The target is a metal-sulfur cluster biosynthetic enzyme from Pseudonocardiaceae.

Target sequence: MELTERVREALNTIIDPCSVVAGAPVGLVDLGLVRQLTVTPAPDGAAVLVRIGVTEPACLMGASFVVRAKEVLDAIPEISTVDVGLDHAADWTPDDIAPAYQLRLAEVRSTRGPTTDRKT

Starting nanobody, numbered sequentially along the chain: QVQLVESGGGLVQAGGSLRLACIASGRTSDLKDMAWFRQAPGKEREFVAAISLIVGTTYYGESVKGRFTISRDNAKNTVYLQMNRLKPEDTAVYFCAASEAVLVLPEMPIFYEFWGQGTQVTVSS

Nothing here was measured: every structure and every effect on binding is a model's prediction.

What happens when the nanobody takes K32P in CDR1 and Y59S in CDR2?

Result: Predicted binding is far weaker, and the starting design remains the baseline. The nanobody's Lys32 rested against the target's Thr13, while its Tyr59 only grazed target residues Arg68 and Glu71. With both replaced, the model cannot place the nanobody reliably. Proline may distort CDR1, or serine may leave a gap where the ring was, but the two effects cannot be separated.

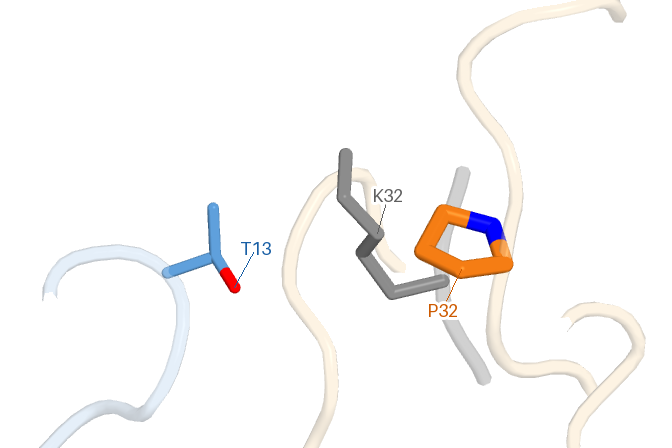
K32P beside the target's Thr13, with the old side chain in gray, the new one in orange and target residues in blue. In every panel, a dashed line is a polar contact in that particular model; a bond that most other predictions lack is treated as absent in the text.

How does A101W, in CDR3, compare with the baseline?

Result: This candidate is predicted to bind more tightly and becomes the baseline. Ala101 reached only the target's Ile15. Tryptophan keeps that contact and adds Thr13 and the target loop of Pro25, Val26 and Gly27. The likely explanation is that its broad ring covers a largely nonpolar surface that a methyl group left exposed.

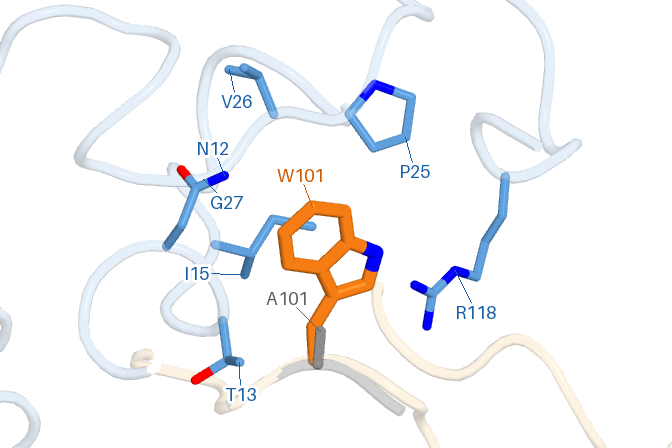
A101W with target residues including Thr13, Ile15, Pro25, Val26 and Gly27.

What does I54L do in CDR2?

Result: Predicted binding is about the same, so the baseline keeps Ile54. Isoleucine brushes Val72 and Ala75 on a target helix, and leucine settles more fully against both. The chemistry matches, but the closer fit brings no evident benefit.

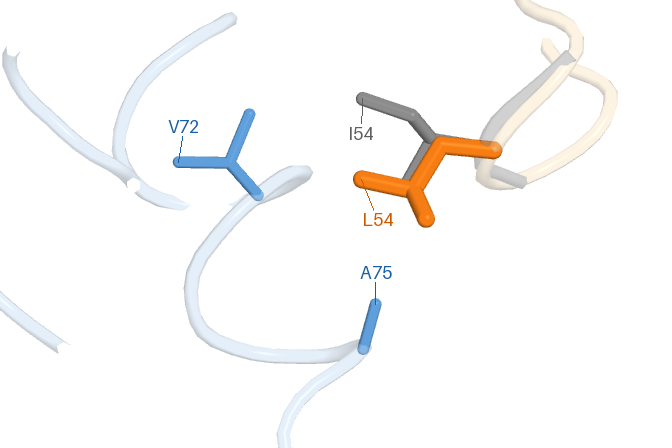
I54L next to the target's Val72 and Ala75.

What about V104P, in CDR3?

Result: The candidate is expected to be a stronger binder, and Pro104 joins Trp101 in the baseline. Valine lay against the target's Pro17, Ser64 and Phe65. Proline keeps Pro17 and Phe65 and, in this model, trades Ser64 for Ile14, Ile15 and Met61. Its compact ring seems to nestle well among these hydrophobic side chains, and its restricted backbone may also help hold CDR3 in shape.

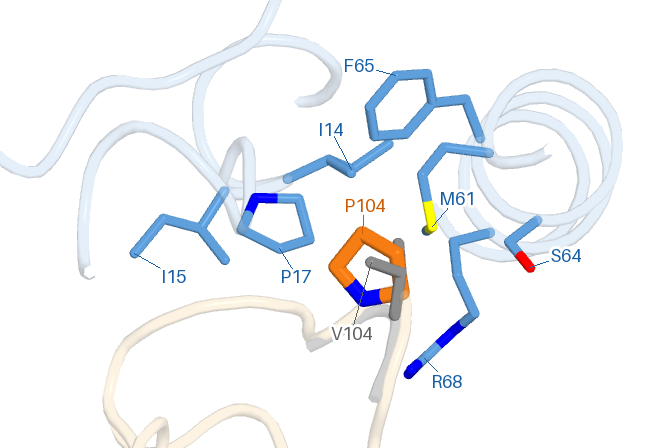
V104P among target residues including Ile14, Ile15, Pro17, Met61 and Phe65.

How do Y59N in CDR2 and L105V in CDR3 fare together?

Result: The pair comes out level in the prediction, and neither edit is kept. In the current baseline, the nanobody's Tyr59 lies against the target's Arg68 and hydrogen-bonds to both Arg68 and Glu71. Asparagine makes no lasting contact. Val105 touches the target's Pro17 and Met61 as leucine did, although the neighbouring Pro104 loses Met61. Unless the edits offset each other, the tyrosine's hydrogen bonds appear to contribute little.

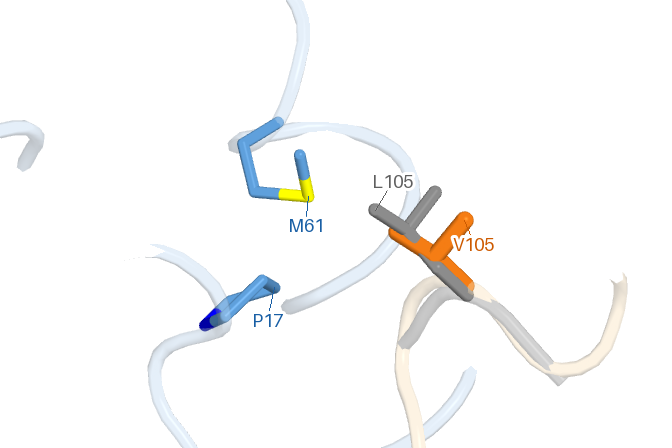
L105V beside the target's Pro17 and Met61.

What comes of combining Y59W in CDR2 with F111L in CDR3?

Result: Predicted binding is stronger, and both edits enter the baseline. Trp59 gives up the tyrosine's hydrogen bonds but still rests on the target's Arg68. Leu111 covers the target's Pro17 and Val20, just as phenylalanine did. A larger aromatic face may suit the arginine, or leucine may fit its nonpolar patch more comfortably. The contacts alone do not explain the gain, and neither edit can be credited separately.

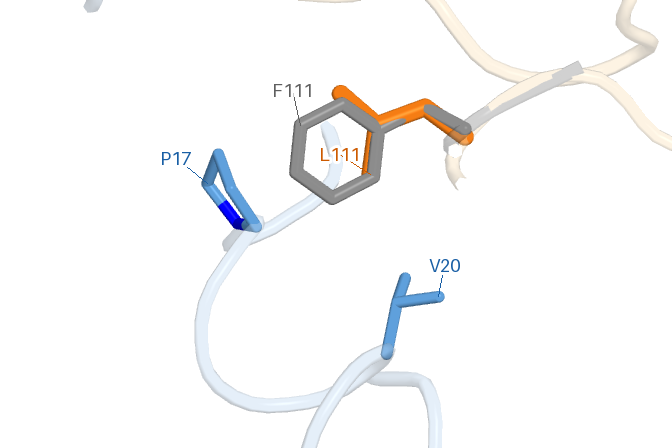
F111L against the target's Pro17 and Val20.

Where does D33F, in CDR1, leave the design?

Result: Predicted binding is essentially unchanged, and Asp33 stays. The aspartate forms a salt bridge with the target's Arg68, which phenylalanine only skims. Elsewhere, the nanobody's Ile110 picks up a contact with the target's Val21. That may compensate, or the salt bridge may be worth little, as is common when charged groups can pair with water instead.

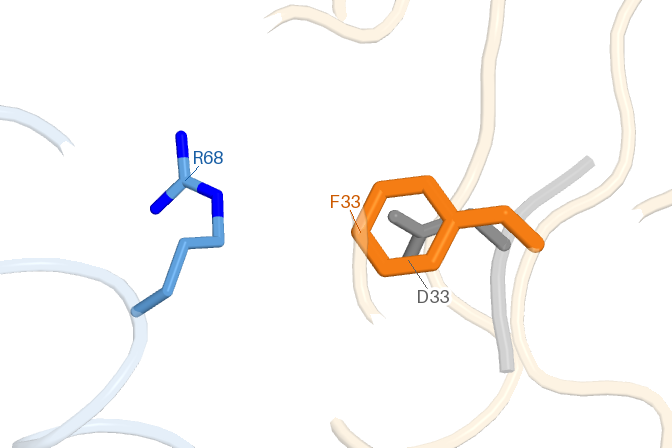
D33F near the target's Arg68.

What is the effect of W101V and V102M, side by side in CDR3?

Result: This candidate is predicted to bind much more weakly and is set aside. Trp101 covered the target's Thr13, Ile15, Val26 and Gly27. Val102 made backbone-to-backbone hydrogen bonds with Thr13 and Ile15, while fitting against Thr13, Ile14, Arg68 and Val72. The edited nanobody has no dependable position on the target. Losing the ring probably costs something, but the starting design docked with just alanine at 101, so the longer methionine or the combination may also be responsible.

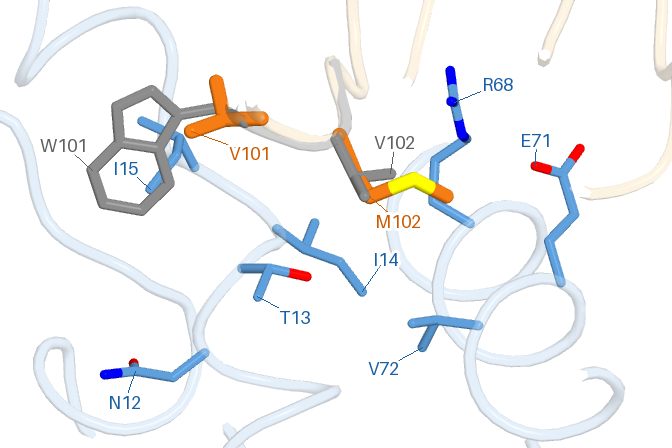
W101V and V102M with target residues including Thr13, Ile14, Ile15, Arg68 and Val72.

How does the nanobody respond to I54Y in CDR2 plus L103W in CDR3?

Result: It falls far behind in the prediction, and the baseline stands. Ile54 made only glancing contact with the target's Glu71, Val72 and Ala75, while Leu103 hydrogen-bonded through its backbone to the target's Arg68. The model finds no convincing arrangement with the two aromatic replacements. A backbone bond needs no particular side chain, but it does need the loop to sit close, and added bulk at either position could prevent that.

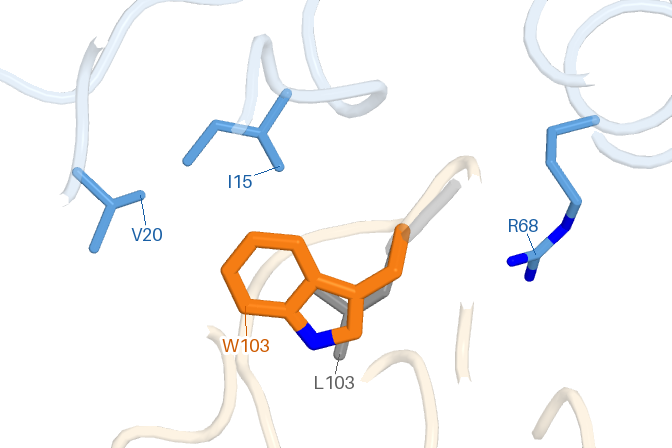
L103W with the target's Ile15, Val20 and Arg68.

What does L105F change in CDR3?

Result: The candidate is expected to bind about as well as the baseline, which retains Leu105. Phenylalanine keeps the target's Pro17 and Met61 and adds Ser64, while the nanobody's Pro104 loses Met61. Together with the earlier valine, this suggests that position 105 accepts hydrophobic side chains of several sizes.

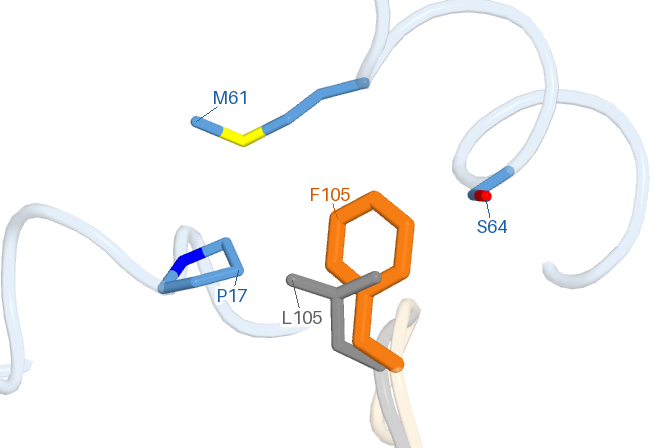
L105F alongside the target's Pro17, Met61 and Ser64.

How does P104D, in CDR3, turn out?

Result: It is expected to be a far weaker binder, so Pro104 stays. In the current baseline, proline touches the target's Ile14, Ile15, Pro17, Met61, Ser64 and Phe65. Aspartate holds on to Pro17, Ser64 and Phe65 but loses both isoleucines and the methionine. Valine also lacked those contacts and was predicted to do worse than proline. Aspartate probably pays a further price for placing a charge in greasy surroundings.

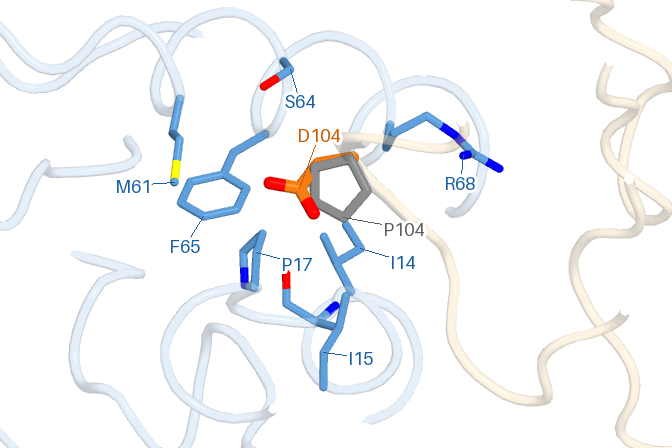
P104D among target residues including Ile14, Ile15, Pro17, Met61, Ser64 and Phe65.

What follows from I110V, in CDR3?

Result: The prediction shows no real difference, and the edit is not carried forward. Isoleucine and valine both just brush the target's Val20. One carbon more or less seems unimportant at this edge of the interface.

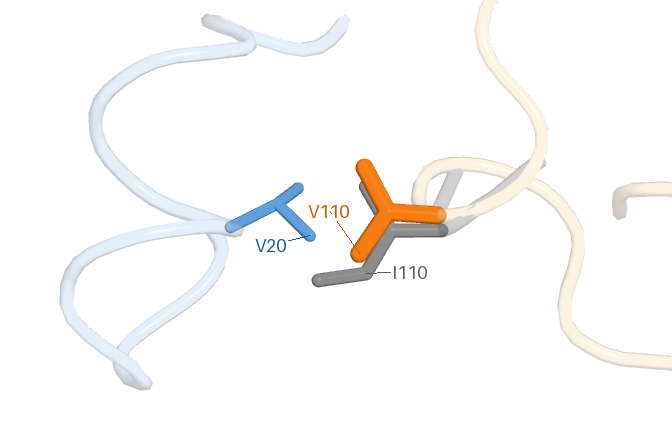
I110V near the target's Val20.

What do S52Q in CDR2 and V102W in CDR3 do as a pair?

Result: The pair is predicted to bind more weakly, leaving the baseline as it is. Ser52 lightly touched the target's Arg68 and Glu71, and glutamine grazes only Arg68. Trp102 preserves the valine's backbone hydrogen bonds and all its packing partners, then adds a further hydrogen bond to the target's Thr13 and a contact with Glu71. These extra contacts do not account for the decline. The ring may crowd a site better sized for valine, though the glutamine could equally be the cause.

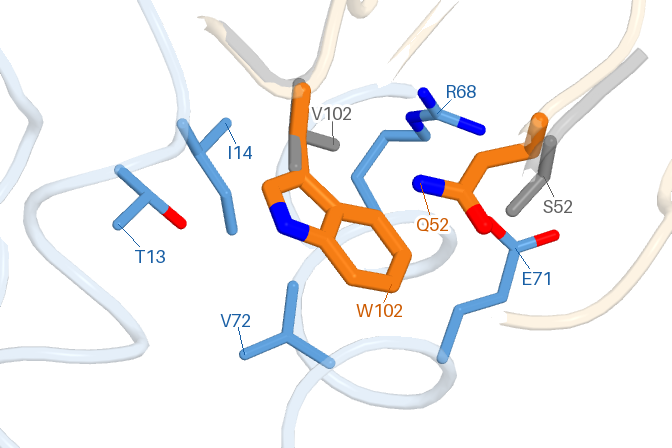
V102W, made together with S52Q, by the target's Thr13, Ile14, Arg68, Glu71 and Val72.

What happens with I54P in CDR2?

Result: Predicted binding holds about level, and Ile54 remains. Proline gives up the isoleucine's faint contacts with the target's Glu71, Val72 and Ala75 and forms no persistent new ones. Since neither this nor leucine's closer fit shifts the prediction, position 54 appears to carry little of the interface.

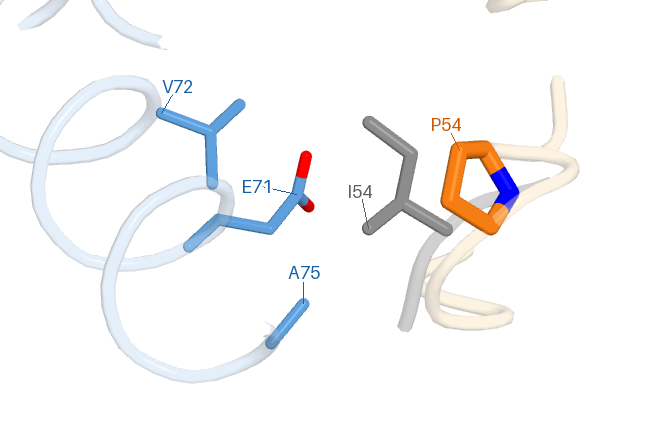
I54P with the target's Glu71, Val72 and Ala75.

How does S52K in CDR2 fare alongside P104D in CDR3?

Result: The candidate comes out far behind in the prediction and is not kept. Ser52 sat at the fringe of the target's Arg68 and Glu71, and Pro104 filled the hydrophobic site around Ile14, Ile15, Pro17, Met61 and Phe65. The model no longer settles on a binding position. P104D alone already caused a large predicted loss. Lysine does not rescue it and may add repulsion from Arg68, but its own effect is not isolated.

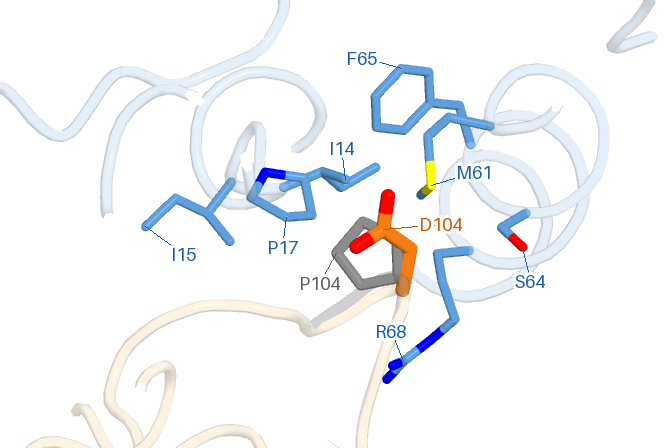
P104D, with the variant laid onto the earlier design's pose, among target residues including Ile14, Ile15, Pro17, Met61 and Phe65.

The best design overall carries Y59W, A101W, V104P and F111L. It is predicted to bind far more tightly than the starting nanobody, and its interface is modelled with confidence.

Final sequence: QVQLVESGGGLVQAGGSLRLACIASGRTSDLKDMAWFRQAPGKEREFVAAISLIVGTTWYGESVKGRFTISRDNAKNTVYLQMNRLKPEDTAVYFCAASEWVLPLPEMPILYEFWGQGTQVTVSS

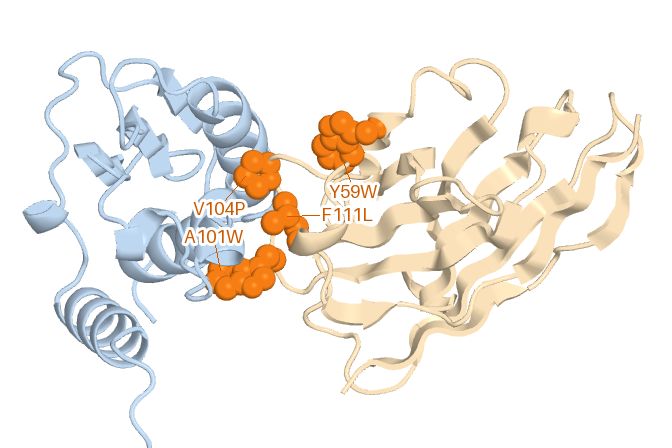
The whole final complex, with the target in pale blue, the nanobody in pale orange and the side chains that differ from the start as orange spheres.

For this target, the predictions favor a binder that lays a closely fitting, hydrophobic CDR3 across the region from Thr13 to Val20 and the nearby helix. The clearest preferences are a broad aromatic at nanobody position 101, reaching the target's Val26 and Gly27, and proline at 104, tucked among Ile14, Ile15, Pro17, Met61 and Phe65. Between them, Val102 and Leu103 supply backbone hydrogen bonds to the target's Thr13, Ile15 and Arg68, and are best left at their present size.

Nanobody positions 105 and 111 suit nonpolar side chains against the target's Pro17, with Leu111 and Trp59 favored as a pair. Lys32 on the target's Thr13, and Val55 and Thr57 on its Glu71, persist from the start, though their individual worth is untested. The conservative edits at 54 and 110, proline at 54 and loss of the Asp33 salt bridge all make little predicted difference.

The clearest thing to avoid is a negative charge at 104. Bulkier residues at 102 or 103, longer ones at 52, tyrosine at 54, valine at 101, proline at 32 and serine at 59 also call for caution, although each appeared only in a pair of edits with weaker predicted binding.